# Reading a nanobody interface on the GTPase Der

The target is the KH-like domain of the GTPase Der from Solidesulfovibrio magneticus, and the binder is a 124-residue nanobody.

Target: IRIGTGELNRAMRASLDKHQPPLVNGRRAKFYYLTQAADAPPTFVFFVSDTERVRDSYIKYLENSLRKLFGIATAPVKVVCRASH

Starting design: QVQLVESVGGLVQPGDSLRLSCAASGPTSRIKIMAWFRQVPGKEREFVSHIYSDGDTKYADSVEGRFTISRDSAKRTVYLQMNTLAPEDTAAYYCAAIREEILGVIEPDDVDSWGQGTLVTVSS

Here is the predicted structure of the unmutated complex.
């Protein structure tokens, strides 16, 4: 499956609004955008303010949101966060 | 540098409506998000509403259904239509411009340019 960057970002706006990143050391990671870097397996890269504030449990939330929104039931999905350059 | 100028606010009664406008000037082509924040003295500025460059909008829970953000991109103006105003809406309202797209919640620290603010008072 290959999903365009515009569609990805519009769809994920609601997911991050519904359950925002938790406070880590007094601040929340800021999520700027995402893109799909690969399609076998589908690999999604989120660009963030800093990766130290992104907990594994939040990455799982993002993965589950992608699965629901784009119908990826059981296939492997990778979610990676990178600091914005 | 982007400059933001809000319309004059006002004193209104509960249940009234008021429309604020904010005109942006300068290098506005880089603006990705236009937003409204508000501040009660002694408290932090709080998010009210924003609009992405593609027209998608978001509202704070406390104003959703009552407030509407819109824009006139030809004139680089953003509007806030405030209906069914209540005393808890009393605040200084600030127009804000953000040059970077942000998924989810925006906070005051994300803002690149602020307007000077305009006072809206809803009498009790």
């Amino acid at each position: 499956i290959r999903i365009g960057t515009g569609e990805l970002n519009r769809a994920m706006r609601a997911s991050l609004d519904k359950h925002q990143p938790p406070l880590v050391n007094g601040r929340r990671a800021k999520f700027y955008y995402l893109t799909q870097a690969a399609d076998a397996p589908p690999t999604f890269v989120f660009f963030v303010s800093d990766t130290e504030r992104v907990r594994d449990s939040y990455i799982k939330y993002l993965e589950n949101s992608l699965r629901k929104l784009f119908g990826i039931a059981t296939a492997p999905v990778k979610v990676v966060c990178r600091a914005s350059h | 540098q982007v400059q933001l100028v809000e319309s004059v606010g006002g004193l209104v009664q509960p249940g009234d409506s008021l429309r604020l406008s904010c005109a942006a000037s300068g290098p506005t082509s880089r603006i990705k998000i236009m937003a409204w924040f508000r501040q009660v003295p002694g408290k932090e500025r709080e998010f009210v509403s924003h609009i992405y460059s593609d027209g998608d909008t978001k509202y704070a829970d406390s104003v959703e259904g009552r407030f509407t953000i819109s824009r006139d991109s030809a004139k680089r103006t953003v509007y806030l239509q405030m209906n069914t105003l209540a005393p808890e809406d009393t605040a200084a309202y600030y127009c804000a411009a953000i040059r970077e797209e942000i998924l989810g919640v925006i906070e005051p620290d994300d803002v690149d340019s602020w307007g000077q603010g305009t006072l809206v008072t809803v009498s009790s």

Residues are numbered sequentially along each chain, without an antibody scheme. Every structure and binding outcome here is a computer prediction, not a measurement.

The starting design meets the target with CDR2 and CDR3. The binder's Y52, D54, D56 and E101 surround R13 on a target helix, and its K58 rests against D17. The binder's L103 lies between that helix and the target's F31, Y32 and Y33, while its E107 and D110 form salt bridges with target K30.

Each design below changes the parent sequence, meaning the best one so far. Changes always refer to the binder.

1. What does D54E/G104Y do to predicted binding? D54 forms a salt bridge with target R13, and G104 only grazes R13, L16 and D17. Predicted binding becomes much weaker, with no reliable placement of the binder. A tyrosine may be too large for glycine's spot, or the longer acid may fit poorly; the pair cannot tell us which.

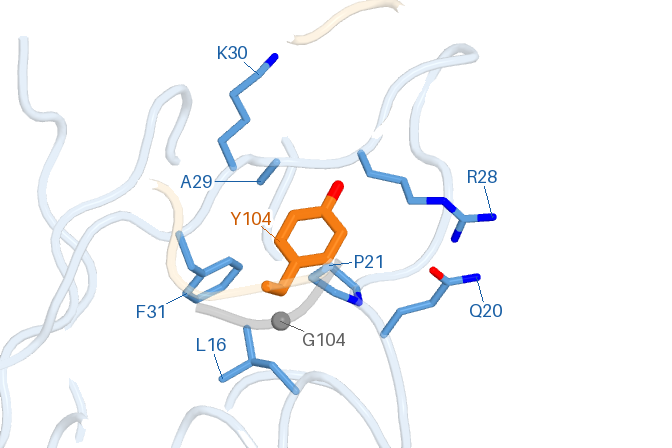
G104Y near target L16, Q20, P21 and F31, with the old side chain gray, the new one orange and target residues blue. Each close-up shows one of several predicted models, with close polar atoms joined by dashes; the text goes by what most predictions agree on, which may be fewer bonds.

2. V105 rests against target Q20. I'm curious: does V105Q leave the target bound more firmly in the model? No, about as firmly, so the parent stays. Glutamine hydrogen bonds to Q20 and the backbone of target D17, but such bonds may only replace those it would make with water.

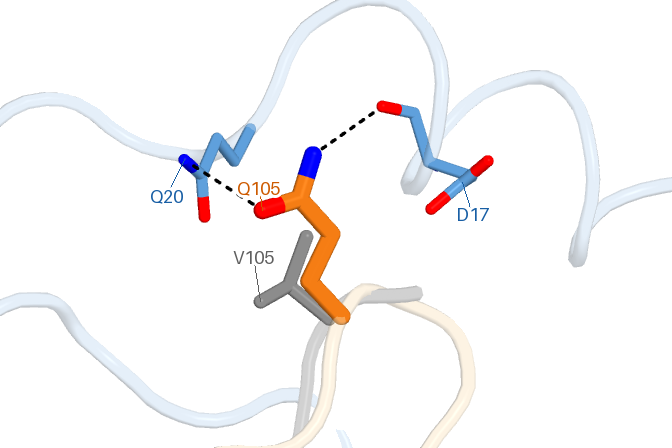
V105Q beside target D17 and Q20.

3. D110 lies against target K30 and forms a salt bridge with it. Would D110L be expected to raise or lower binding? Lower it sharply, most likely, and the model cannot settle on a complex. Leucine is close to aspartate in shape but uncharged, which suggests that the lysine needs an acidic partner here.

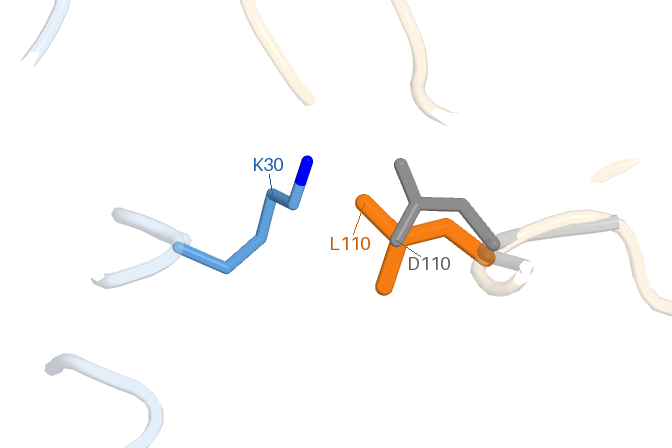
D110L, overlaid on the parent's pose, with target K30.

4. V105Q/D110E alters the contacts with target Q20 and K30, respectively. True or false: predicted binding falls below the parent's. True, it binds less well in the model. E110 keeps the salt bridge and Q105's backbone hydrogen bonds to K30, but the binder's E107 loses its own bridge to that lysine. Since V105Q alone is neutral, suspicion falls on the longer acid, which may unsettle the arrangement around K30.

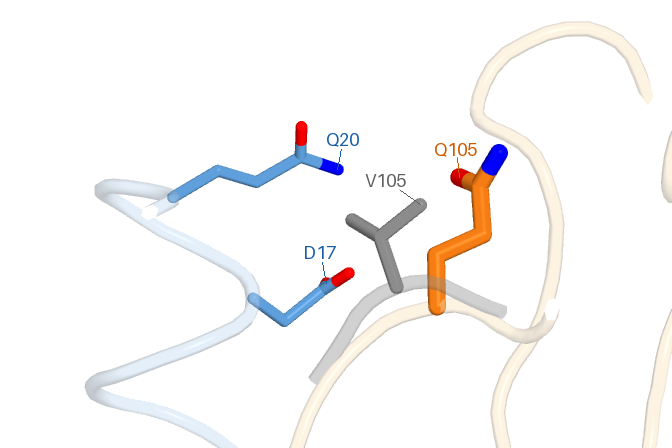
V105Q with target D17 and Q20.

5. D54 pairs with target R13, while L103 touches R13, L16, F31, Y32 and Y33 and bonds backbone to backbone with F31. What consequence does D54Y/L103M have? Predicted binding weakens greatly, and no trustworthy structure emerges. Tyrosine removes a charge and methionine trades a branched side chain for a flexible one, so either could be responsible.

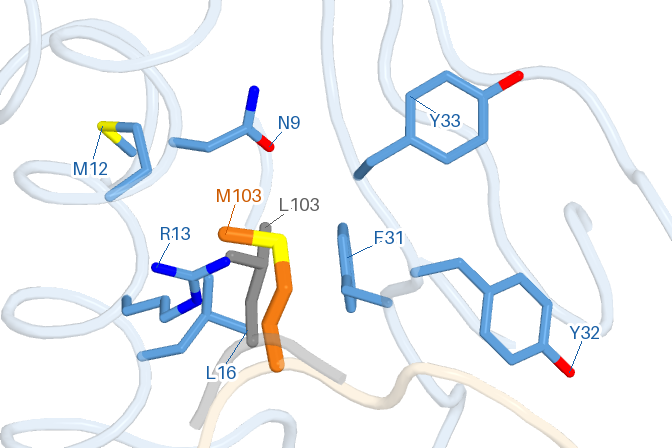
L103M among target R13, L16, F31, Y32 and Y33.

6. K58 touches target D17, and I102 touches target Y32. Is the modelled grip firmer with K58Y/I102W? No, far looser. Y58 hydrogen bonds to D17's backbone and W102 lies against K30 and Y32, but the binder's L103 loses its packing with F31, Y32 and Y33. The bulky tryptophan may dislodge its neighbor, a loss that new contacts elsewhere apparently cannot repay.

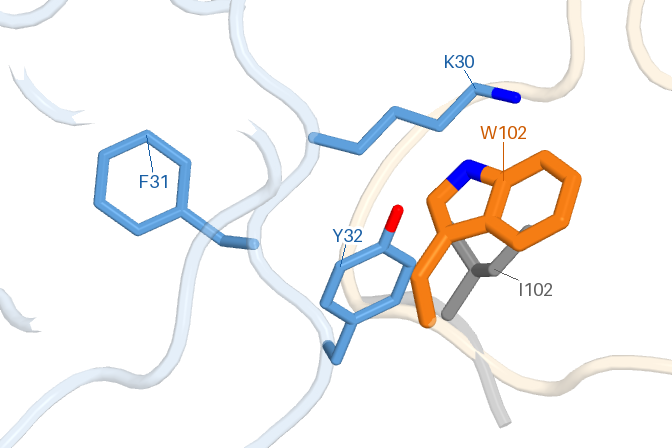
I102W beside target K30, F31 and Y32.

7. D54 and D56 both form salt bridges with target R13, and D56 also nestles against it. Should D54E/D56E raise or lower predicted binding? Lower it, most likely. Both bridges survive, but position 56 loses its close packing. Charge alone seems insufficient: glutamate's extra carbon adds reach and flexibility that may not suit this site.

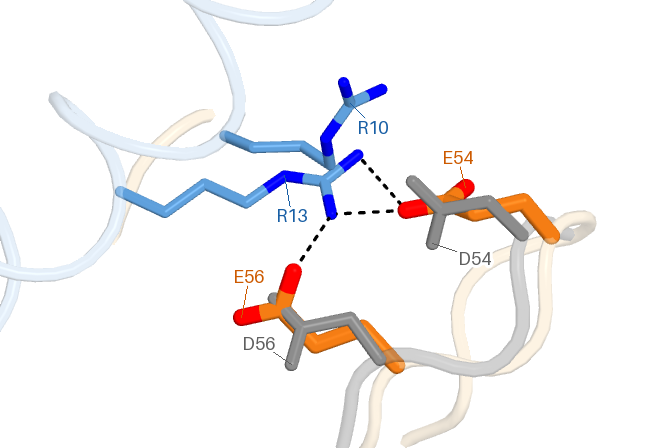
D54E/D56E with target R10 and R13.

8. K58Y/I102M replaces the residues touching target D17 and Y32. True or false: the binder is predicted to hold on less well than the parent. True, much less well, and its position becomes uncertain. Y58 is shared with design 6, but both designs also give up I102, so the cause remains open.

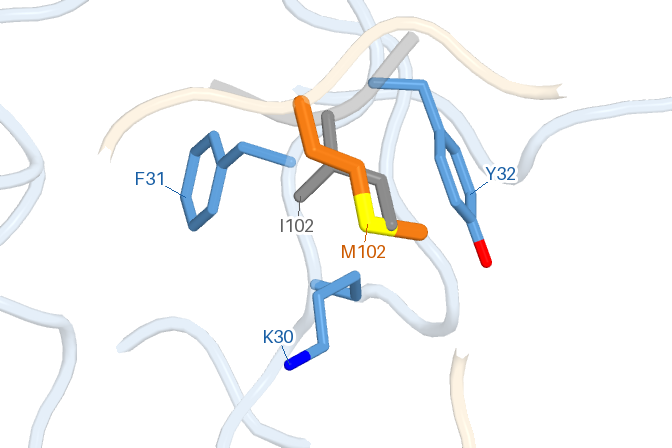
I102M, overlaid on the parent's pose, near target K30, F31 and Y32.

9. D56 forms a salt bridge with target R13, and E107 with target K30. How does D56N/E107R affect predicted binding? It becomes far weaker, with no convincing docking. One change neutralizes an arginine's partner and the other puts a positive charge near a lysine, so both plausibly work against this basic surface.

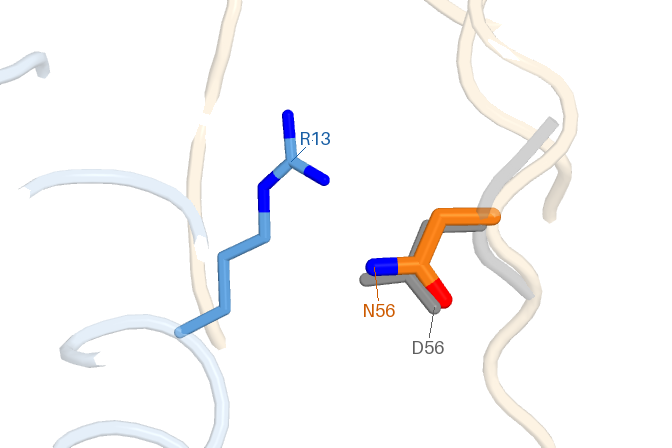
D56N, overlaid on the parent's pose, with target R13.

10. I102 leans on target Y32, and L103 fills the space by L16 and F31. Does I102V/L103G leave the target more firmly bound in the model? No, far less firmly, and the model finds no dependable arrangement. Both side chains shrink, which probably removes too much hydrophobic surface from the middle of the interface.

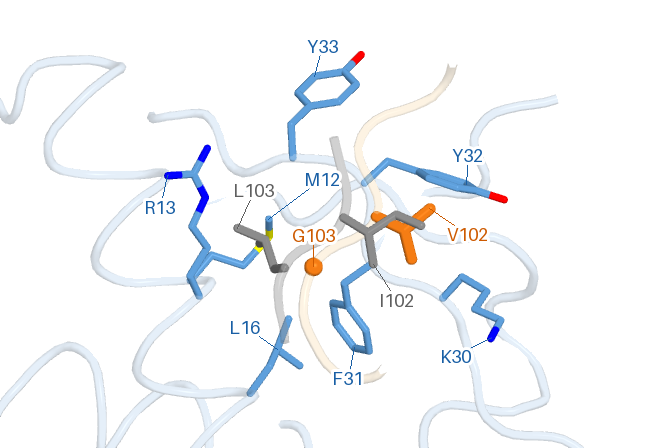
I102V/L103G near target L16, K30, F31 and Y32.

11. E101 forms a salt bridge with target R13, and L103 bonds to the backbone of target F31. Would you expect E101L/L103P to raise or lower binding? The prediction is a steep drop, without a credible complex. Leucine cannot keep the salt bridge, and proline has no backbone NH to donate to a hydrogen bond. Either could explain it.

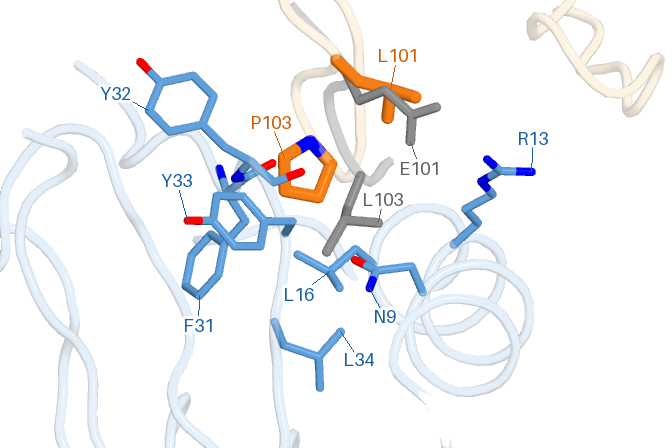
E101L/L103P, overlaid on the parent's pose, near target R13, L16, F31 and Y32.

12. G104 makes only glancing contact with target R13, L16 and D17. True or false: G104S leaves predicted binding below the parent's. False, it is predicted to bind better, and G104S joins the parent sequence. Serine touches target P21 and F31 and hydrogen bonds to F31's backbone, including through its own backbone. The binder's L103 also gains a backbone bond with Y32 and contact with F46. A small polar side chain seems to help CDR3 lie along the target much like an added strand.

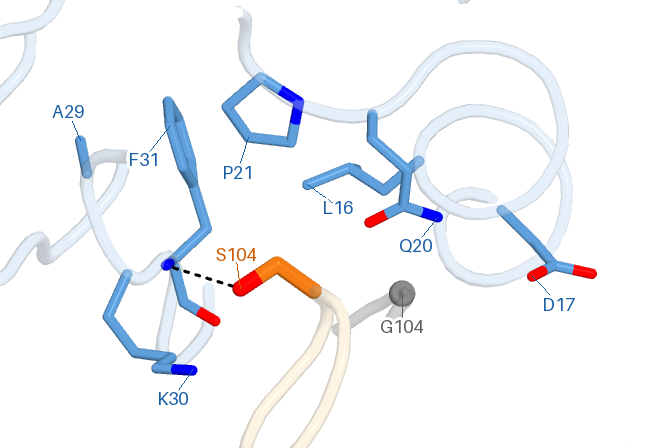
G104S near target L16, P21, K30 and F31.

13. L103 now touches target N9, R13, L16, F31, Y32, Y33 and F46, with backbone bonds to F31 and Y32. What does L103G do to predicted binding? It weakens it. The backbone bonds remain, but the side-chain packing disappears, and the binder's S104, V105 and E107 lose contacts too. The leucine probably both fills a hydrophobic pocket and steadies the loop.

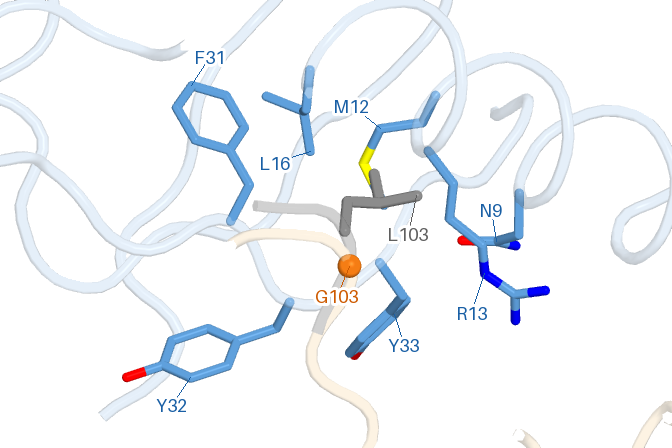
L103G among target R13, L16, F31, Y32 and Y33.

14. L103 occupies that pocket, and V105 touches target Q20 and bonds through its backbone to Q20 and K30. Does L103I/V105Q give a firmer modelled hold? Yes, and both changes are carried forward. I103 keeps the backbone bonds and packs against R13, L16, F31 and Y32, while Q105 hardly engages the target and the binder's D56 gains contact with R10. The contacts do not clearly explain the gain. Isoleucine's preference for an extended backbone may help, but it is never tried alone.

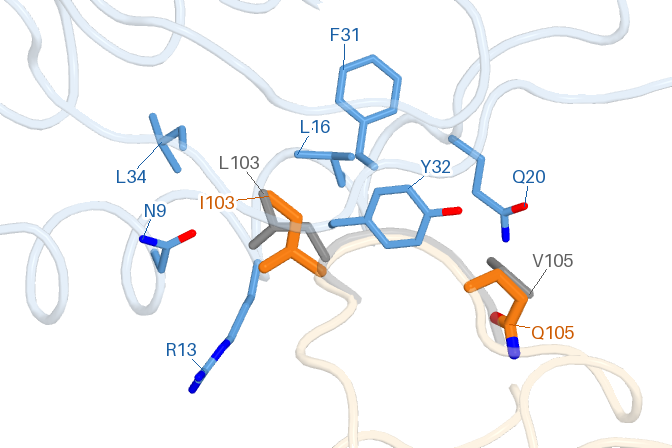
L103I/V105Q near target R13, L16, Q20, F31 and Y32.

15. D54 now forms salt bridges with target R10 and R13, and D110 still pairs with K30. Is D54S/D110G expected to raise or lower binding? Lower it drastically, leaving the binder's placement unresolved. Acidic partners vanish from both basic patches at once, which probably explains the drop without showing which matters more.

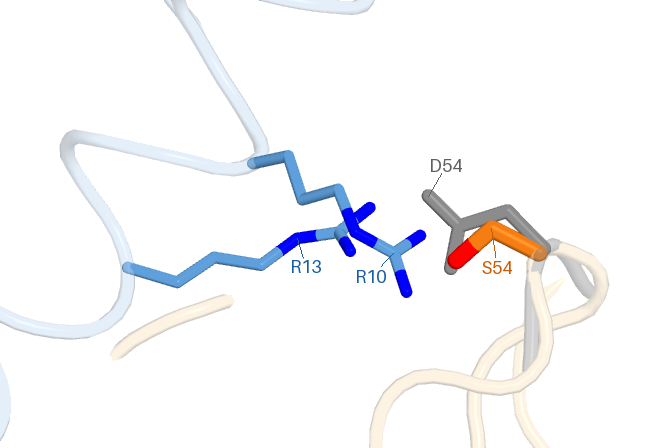
D54S, overlaid on the parent's pose, with target R10 and R13.

16. K58 rests against target D17, while E107 now only brushes target K30. True or false: K58F/E107D is predicted to bind less well than the parent. False, predicted binding improves, and both changes enter the parent sequence. F58 lies across target R13, A14 and D17, D107 forms a salt bridge with K30, and the binder's D56 gains one with R10. The ring may cover the helix better and the shorter acid may meet the lysine better, though their contributions cannot be separated.

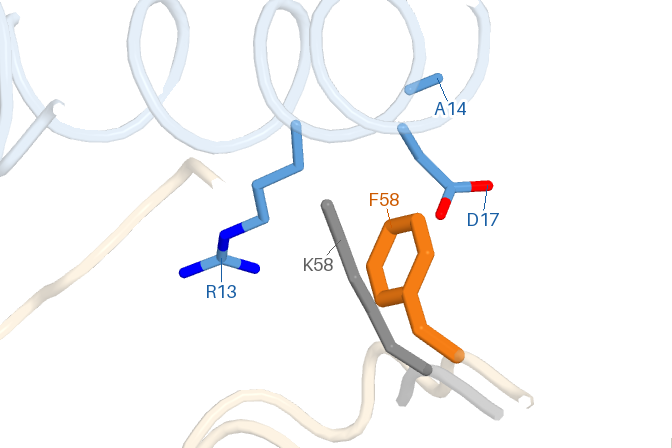
K58F beside target R13, A14 and D17.

17. D54 pairs with target R10 and R13, while E100 touches target Y32 and hydrogen bonds to H85. What follows from D54Q/E100I? Predicted binding becomes much weaker. Q54 scarcely reaches R13 and the bridges are gone; I100 keeps Y32 but loses H85. The missing charge at 54 is a likely cause, though losing E100 may add to it.

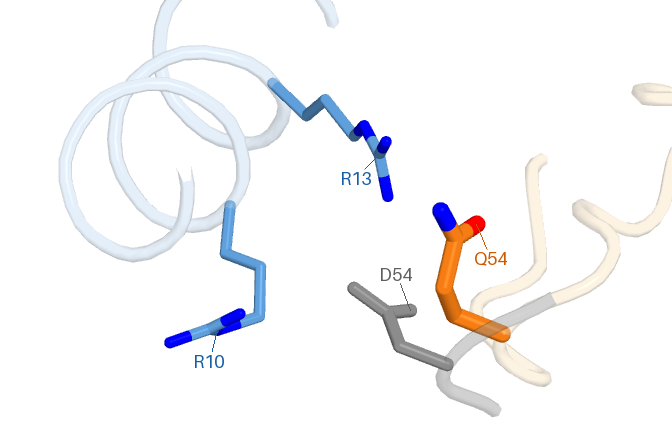
D54Q with target R10 and R13.

18. E100 contacts target Y32 and H85, and I103 sits against R13, L16 and F31. Does E100F/I103E leave the target more firmly bound in the model? No, much less firmly, and no well-defined complex appears. Putting a charge in a largely hydrophobic pocket is probably costly, and phenylalanine cannot keep the side-chain hydrogen bond to H85.

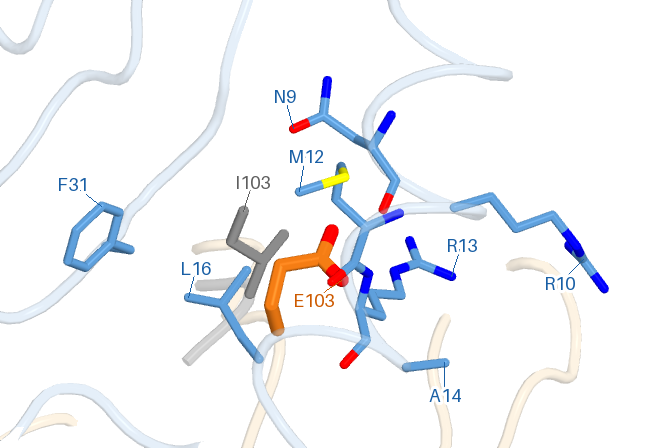
I103E, overlaid on the parent's pose, near target R13, L16 and F31.

The best overall is design 16, which carries K58F/L103I/G104S/V105Q/E107D. It is predicted to bind far better than the start, with a confidently modelled interface.

Final design: QVQLVESVGGLVQPGDSLRLSCAASGPTSRIKIMAWFRQVPGKEREFVSHIYSDGDTFYADSVEGRFTISRDSAKRTVYLQMNTLAPEDTAAYYCAAIREEIISQIDPDDVDSWGQGTLVTVSS

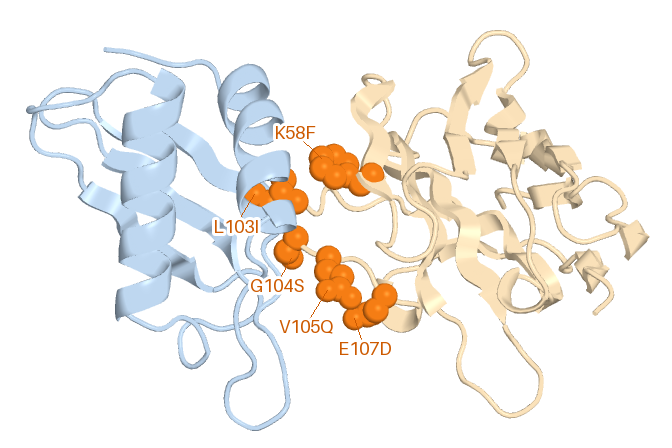
The final complex, with the target pale blue, the binder pale orange and side chains that differ from the start as orange spheres.

So what does this target want? The predictions favor a CDR3 that pairs its backbone with target F31 and Y32. That means a branched hydrophobic side chain at binder position 103, facing L16 and F31, and a small hydrogen-bonding serine at 104. Isoleucine stays at 102, against K30 and Y32, while 105 accepts valine or glutamine.

Around that core, the predictions favor acids facing the target's basic residues: the binder's D54 and D56 for R10 and R13, E101 for R13, and D107 and D110 for K30. The binder's Y52 and F58 lie against the helix, and its E100 reaches Y32 and H85.

The clearest things to avoid, each tested alone, are stripping the side chain from 103 and swapping the acid at 110 for leucine. Paired changes also caution against neutralizing the other acids, lengthening the aspartates, adding bulk at 102 or 104, and placing proline or a charge at 103. Tyrosine at 58 appears only in designs that fare poorly, always alongside a change at 102, so its own effect is unknown.